# Redesigning a minibinder for an ATP synthase delta/epsilon subunit

The target was the ATP synthase F1 complex delta/epsilon subunit N-terminal domain-containing protein from the Patescibacteria group.

Target sequence: MAVQNTFHLVVASVGEKRFDGPAVSVTFPGTDGELTVLAHHEPFVTTLKAGTITIRGGEDGAKNIPIEGGVLEVSGNRAVVLL

Starting minibinder: MSLEERVEAIMRAFKKQGISPEEFARRLERYAESVMVVEPDVDYERFFKIFEKVLKKVFKGSEDKEVRREWRRVLRFLRRRWRRRR

In silico complex, binder last:
């Protein structure tokens, strides 16, 4: 009955996508501090520092993607990480 | 958000970091390349037009000739780098 609140997450680097799928929540290592994005978050853009992206709500529990930095863009129920 | 709005946000973040014009151009180039992986309909020509427009906007508000020359230097570095990729 209940519809799960998800958004679309893409994690891309030059030449490949590291993740492309639904998420319930994702935690990012922002340069101004750790931040968590949920479905329907207000639009924003920020920079990321070295750390780990933690993705929750996928098929096999939490997924962790280590990164050295990048850009996070959130809009339209979608988050794109540009490594 | 439109591509122009996204570029403005990124440029303001880079400007806040106080990086050199050459490093600014390098980061803008990487950003454009990463976006084109996700949005293949966007090309270097469209990015260059947007970068020129937004750099003028972001560095607007200074009467200082050195500040106005800063964004032109960024564009010059970008043109040089992109010539090599074509």
């Amino acid at each position: 009955m209940a519809v799960q609140n998800t958004f679309h997450l893409v994690v891309a680097s030059v030449g490949e996508k590291r993740f492309d799928g639904p998420a319930v929540s994702v935690t990012f290592p922002g340069t101004d501090g750790e931040l968590t994005v949920l479905a329907h978050h207000e639009p924003f853009v920020t920079t990321l520092k070295a750390g780990t992206i933690t993705i929750r709500g996928g098929e096999d529990g939490a997924k962790n993607i280590p990164i050295e930095g990048g850009v996070l863009e959130v809009s339209g129920n979608r988050a794109v990480v540009l490594l | 958000m439109s591509l122009e709005e996204r570029v403005e946000a990124i440029m303001r973040a880079f400007k806040k970091q106080g990086i050199s014009p050459e490093e600014f151009a390098r980061r803008l180039e990487r950003y454009a390349e990463s976006v084109m992986v996700v949005e293949p309909d966007v090309d270097y020509e469209r990015f260059f037009k947007i970068f020129e427009k937004v750099l003028k906007k972001v560095f607007k508000g200074s009467e200082d000739k050195e500040v106005r020359r800063e964004w032109r230097r960024v564009l010059r570095f970008l043109r040089r780098r992109w010539r090599r990729r074509r």

None of these binders was made or tested, and all structures and binding outcomes described here are computed predictions.

## 1. M1H and V37I

The first candidate combined M1H and V37I, and it scored below the starting design. Met1, in the binder's N-terminal loop, had rested against target Val45, while Val37, in helix 2, had only grazed the target stretch from Ala12 to Glu16. The candidate could not be placed on the target with confidence, so its contacts were unknown. Either the more polar histidine or the bulkier isoleucine could have been responsible, and neither was kept.

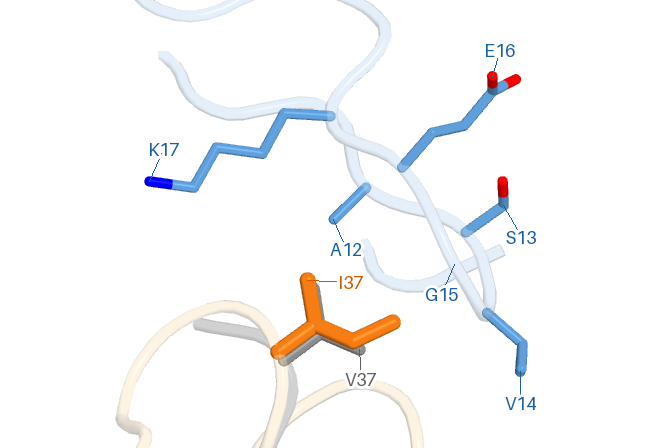
V37I is shown near target Ala12 to Lys17, with the old side chain gray, the new one orange and target residues blue, as in all the close-ups. The close-ups each come from a single predicted structure, whose polar contacts are dashed; the text counts only contacts that most of the models share.

## 2. S34V

With S34V, the candidate scored far above the starting design. Ser34, in helix 2, had touched target Leu82 and formed a hydrogen bond to the backbone of Leu83. Valine gave up that bond, kept Leu82 and added target Ala12, Ser13 and Val14. These surroundings are largely nonpolar, and filling them with a compact hydrophobic side chain was apparently worth more than the hydrogen bond. This candidate became the running best.

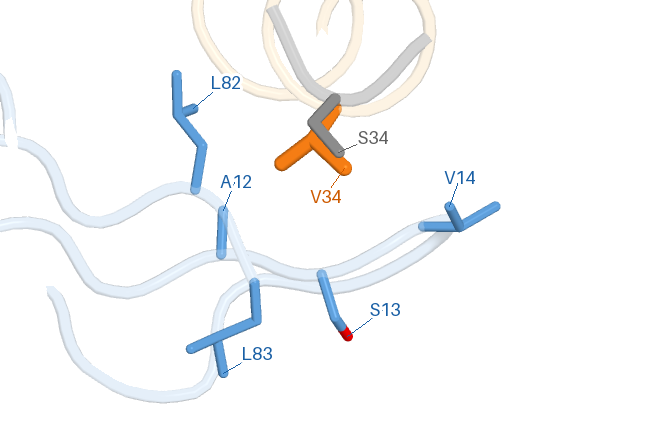
S34V is shown among target Ala12, Ser13, Val14, Leu82 and Leu83.

## 3. A9W and V38E

Together, A9W and V38E scored below the running best. In helix 1, Trp9 lay against target Val45, as the alanine had. In helix 2, Val38 had made a hydrophobic contact with target Val80, whereas Glu38 formed a hydrogen bond to target His8 and a salt bridge with target Arg78.

The whole binder also shifted. Its Arg6 lost a salt bridge with target Glu73 and came close to the like charge of Arg78. Binder Ile10 moved from target Val71 to Glu73, Ala13 met Val71 instead, and Met1 left Val45. The new polar contacts seemed not to repay this rearrangement, though it could not be traced to either substitution alone.

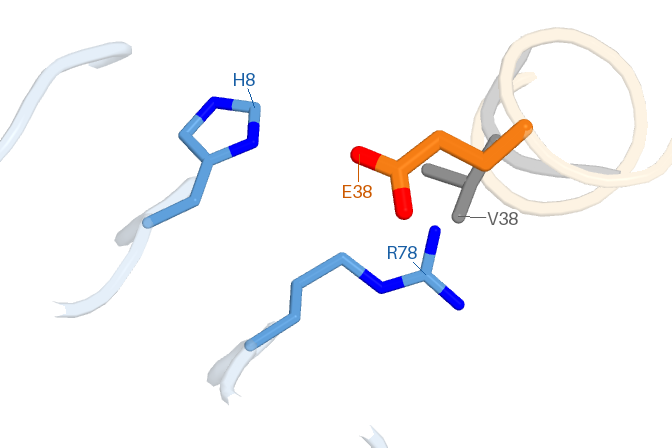
V38E is shown with target His8 and Arg78, with the old binder overlaid on the new pose.

## 4. R6H

R6H put the candidate far below the running best. Arg6, in helix 1, had lain along target Glu73 and formed a salt bridge with it. With histidine there, no reliable binding pose emerged. Histidine is shorter than arginine and mostly uncharged at neutral pH, so it was probably a poor partner for the glutamate.

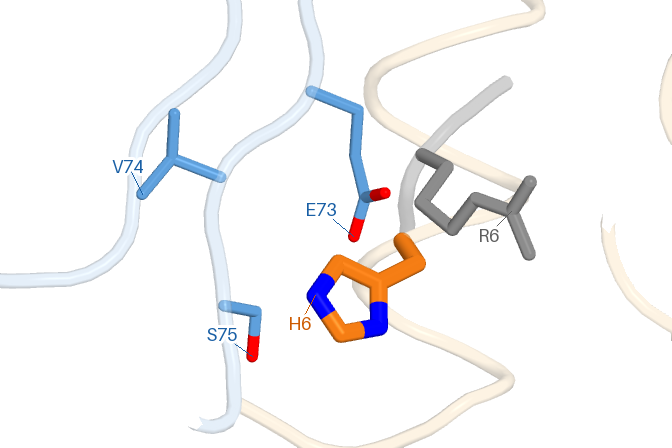
R6H is shown near target Glu73, Val74 and Ser75.

## 5. M1R and R6Q

The candidate carrying M1R and R6Q scored far below the running best. Binder Met1 had covered the nonpolar target residues Pro43 and Val45, and Arg6 had paired with Glu73. The substitutions put a charge in place of the methionine and removed the charge at position 6. The resulting pose was too uncertain to interpret. Loss of the salt bridge would fit the histidine result, but M1R may have contributed too.

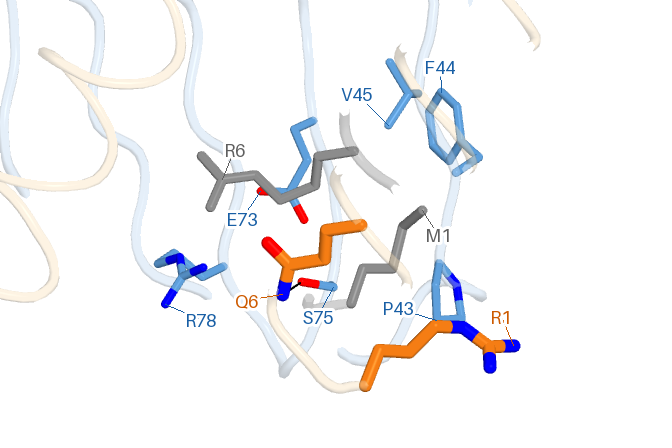
M1R and R6Q are shown with target Pro43, Phe44, Val45, Glu73, Ser75 and Arg78.

## 6. R6K

The conservative substitution R6K scored below the running best. Like arginine, Lys6 lay against target Glu73 and formed the salt bridge. Elsewhere, binder Val37 gained contact with target Gly15, and binder Phe14 lost contact with target Thr47. These small changes did not clearly explain the drop. Positive charge alone may have been insufficient, since arginine's flat guanidinium group can engage a carboxylate more extensively than lysine's amine can.

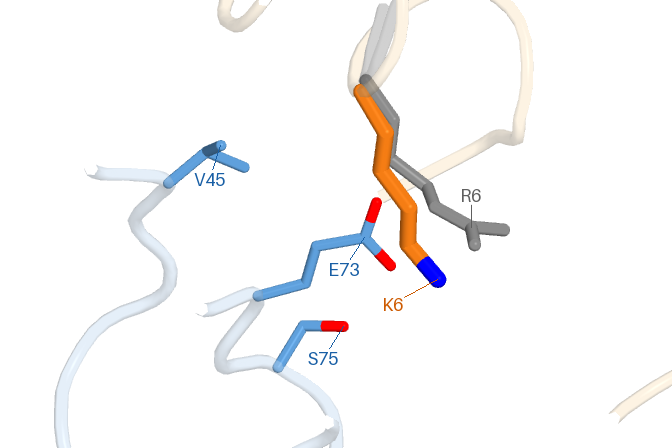
R6K is shown beside target Val45, Glu73 and Ser75.

## 7. R30S

Making R30S sent the score far below that of the running best. Arg30, in helix 2, had stretched across target Val14 and Leu83 and donated a hydrogen bond to the backbone of Leu83, the last residue of the target chain. Serine made no lasting contact with the target. It was presumably too short to replace either the nonpolar stem of arginine or its hydrogen-bonding tip.

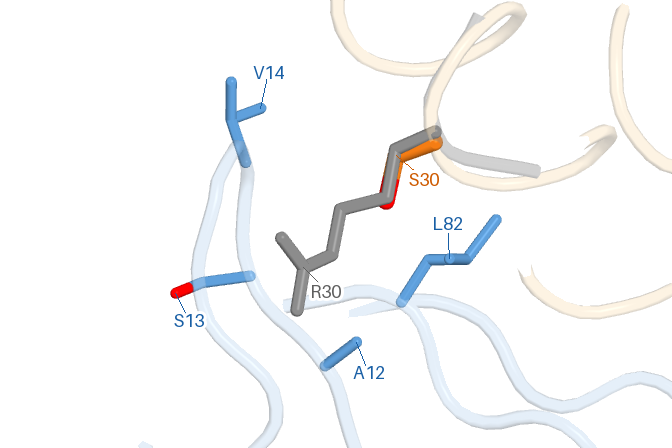
R30S is shown with target Ala12, Ser13, Val14 and Leu82, with the old binder overlaid on the new pose.

## 8. R85Y

R85Y scored about level with the running best. Position 85 lay in helix 4, near the binder's C-terminus, and neither arginine nor tyrosine touched the target consistently. Trading a charge for an aromatic ring away from the interface evidently mattered little, and the substitution was not carried forward.

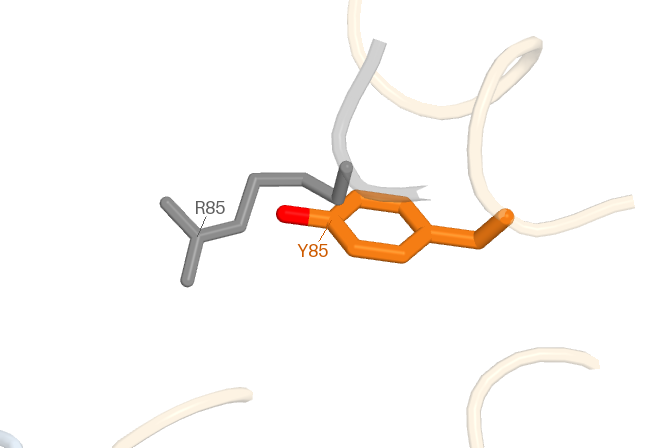
R85Y is shown with the old binder overlaid on the new pose and no target residue near enough to draw.

## 9. Q17V

The Q17V candidate scored below the running best. Gln17, in helix 1, had formed a hydrogen bond with target Thr47, while the shorter, nonpolar valine found no stable partner. Binder Phe14 gained contact with target Val71, but Arg6 no longer lay as closely along target Glu73. This position appeared to need both reach and a polar end.

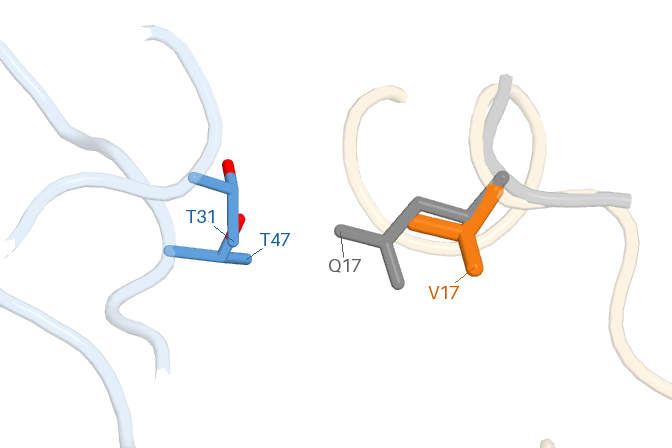
Q17V is shown near target Thr31 and Thr47.

## 10. I10V

I10V scored above the running best. Ile10, in helix 1, had touched target Val45 and Val71, and valine, one carbon smaller, retained only Val71. However, binder Phe14 now also reached Val71, and binder Val37 met target Gly15. The smaller side chain may have let both helices settle more comfortably against the target. The new running best carried S34V and I10V.

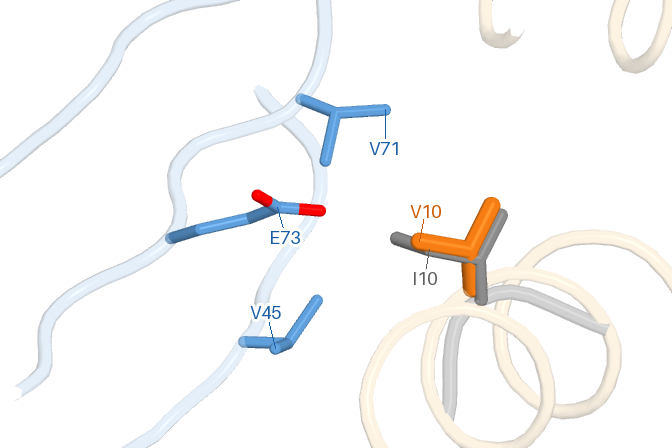
I10V is shown with target Val45, Val71 and Glu73.

## 11. V34L

With V34L, the score fell far below the running best. Binder Val34 had nestled among target Ala12, Ser13, Val14 and Leu82. Leucine lost Ala12 and touched Leu83 instead. The disturbance also spread along the binder: Val10 lost target Val71, Val35 lost Leu82, and Arg6 fitted less closely against Glu73. Hydrophobicity alone was therefore not enough, and the longer side chain probably propped the binder away from the surface.

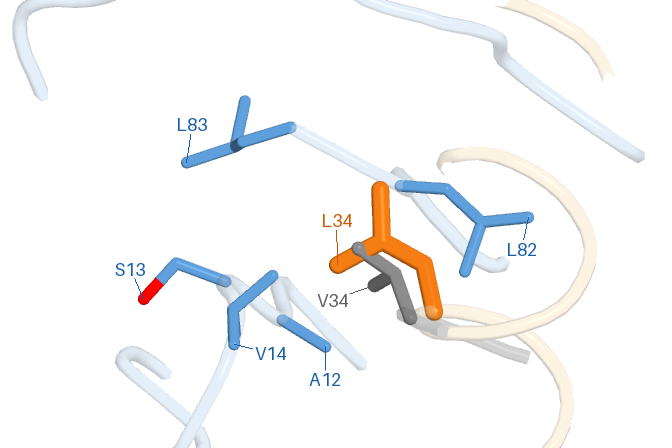
V34L is shown among target Ala12, Ser13, Val14, Leu82 and Leu83.

## 12. R6Y

Substituting R6Y gave a candidate that scored below the running best. The tyrosine ring in helix 1 lay against target Val45 and Glu73, but it could not form arginine's salt bridge. Binder Met1 also lost its contact with Val45. The added nonpolar contact apparently did not compensate, consistent with a preference for arginine's combination of length, shape and charge.

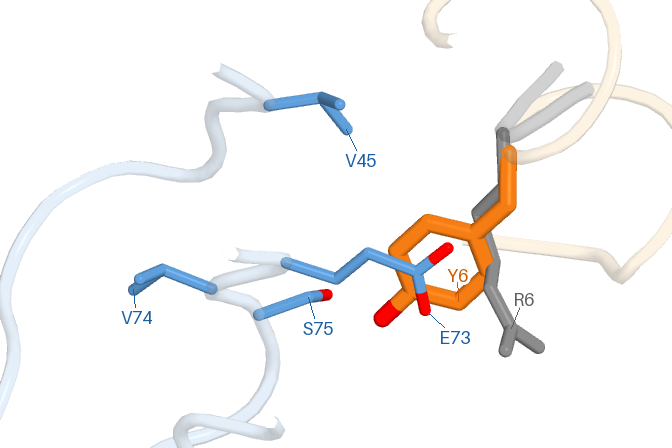
R6Y is shown near target Val45, Glu73, Val74 and Ser75.

## 13. M1T

On its own, M1T scored below the running best. Binder Met1 had rested on target Pro43 and Val45, with its backbone hydrogen-bonded to target Ser75. Threonine held no steady contact, and binder Arg6 lost its close fit along Glu73. The long, flexible methionine may have helped tether the N-terminus, a role that would also fit the earlier paired substitutions at this position.

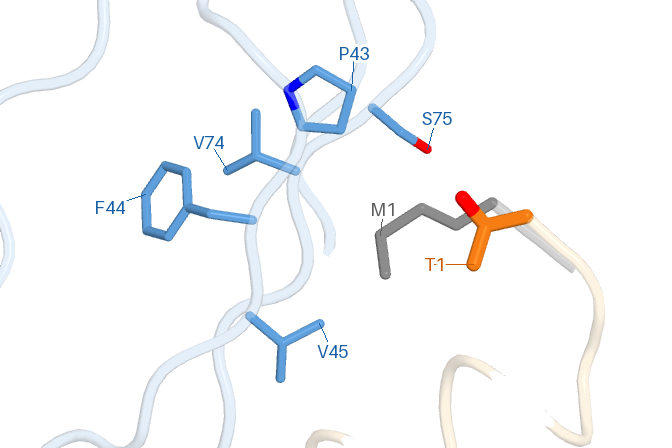
M1T is shown with target Pro43, Phe44, Val45, Val74 and Ser75.

## 14. V34F

V34F scored far below the running best. Where binder Val34 had fitted among target Ala12, Ser13, Val14 and Leu82, phenylalanine left the model without a dependable pose. The ring was most likely too large for the site. Taken with serine and leucine, this suggested a narrow size window for a nonpolar side chain at position 34.

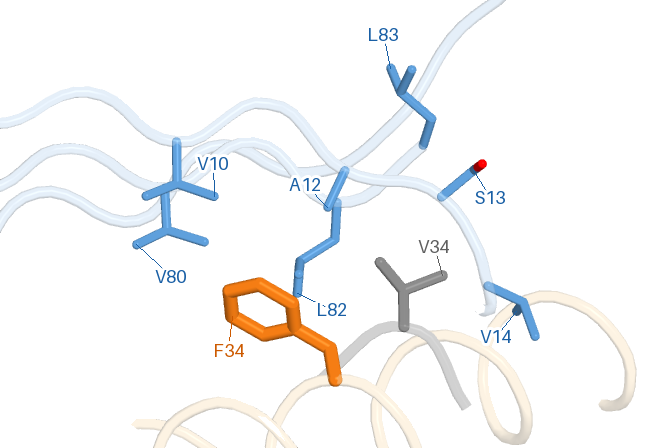
V34F is shown with target Val10, Ala12, Ser13, Val14, Val80, Leu82 and Leu83.

## 15. V37L

The candidate with V37L scored far below the running best. Val37, in helix 2, had sat against target Val14, Gly15 and Glu16, where a loop leads into a strand. Leucine lost Val14 and extended toward Lys17, and binder Arg6 again loosened against Glu73. The extra length apparently moved the side chain from a hydrophobic partner toward charged ones. A preference for a small residue would also fit the first candidate, although its isoleucine was never tried alone.

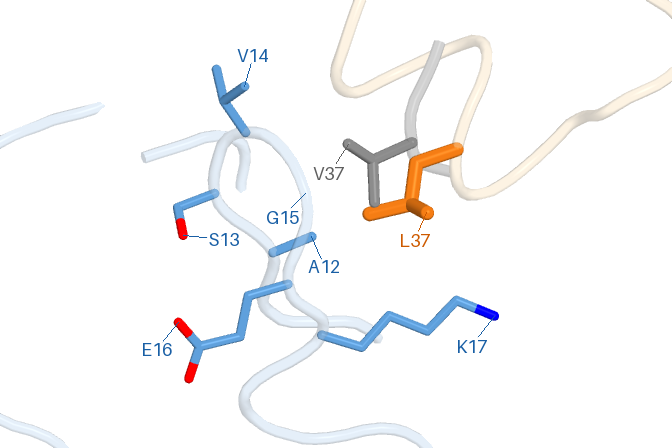
V37L is shown along the target stretch from Ala12 to Lys17.

## 16. A13Q and E33Y

The combination of A13Q and E33Y scored above the running best and replaced it. Ala13, in helix 1, had only brushed target Thr47. Glutamine reached target Val45 and Thr46 and formed a hydrogen bond to the Val45 backbone. In helix 2, Glu33 had scarcely met target Val14, and Tyr33 made no persistent contact. Binder Met1 lost its backbone hydrogen bond to target Ser75, and Arg6 lay less closely along Glu73 but kept the salt bridge. The visible gains were at Gln13, yet neither substitution was tried alone, so the credit could not be divided.

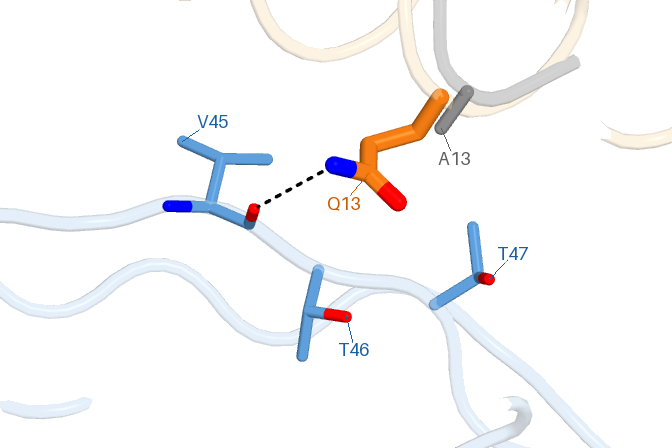
A13Q is shown with target Val45, Thr46 and Thr47.

## The final design and what the predictions favor

The overall best design carried S34V, I10V, A13Q and E33Y. It scored far above the starting design, and its interface was predicted with confidence.

Final sequence: MSLEERVEAVMRQFKKQGISPEEFARRLERYAYVVMVVEPDVDYERFFKIFEKVLKKVFKGSEDKEVRREWRRVLRFLRRRWRRRR

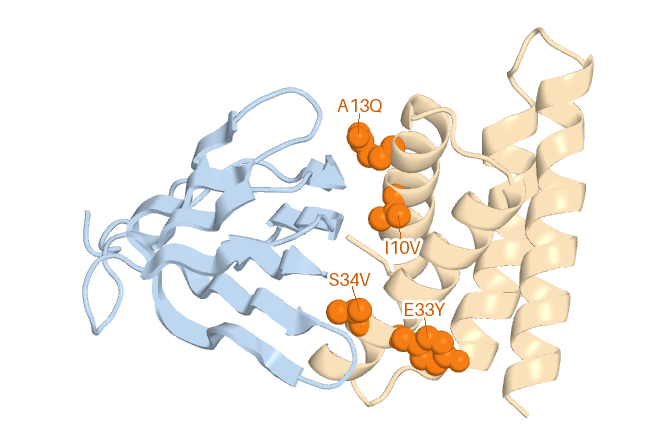
The final complex is shown with the target pale blue, the binder pale orange and side chains that differ from the start as orange spheres.

The predictions favored two binder helices lying across the target's strands, with compact hydrophobic side chains at the center. Valine suited binder position 34, among target Ala12, Ser13, Val14 and Leu82. It also suited position 37, against target Val14 to Glu16, and position 10, against target Val71. Binder Ala9, Phe14, Tyr31, Val35 and Val38 completed the modelled nonpolar surface over target Val10, Val45, Val71, Val80 and Leu82, though none was varied alone.

Around that center, the predictions favored long polar side chains: arginine at binder position 6 for target Glu73, arginine at 30 for Val14 and Leu83, and glutamine at 17 for Thr47. The final model also had hydrogen bonds from binder Gln13 to the target Val45 backbone and from Tyr31 to Glu73, and a salt bridge from binder Lys16 to target Asp32. Methionine was preferred to threonine at position 1, although it was not among the final contacts.

The predictions argued against side chains larger than valine at binder positions 34 and 37, against shortening Arg30 or Gln17, and against replacing Arg6, even with lysine.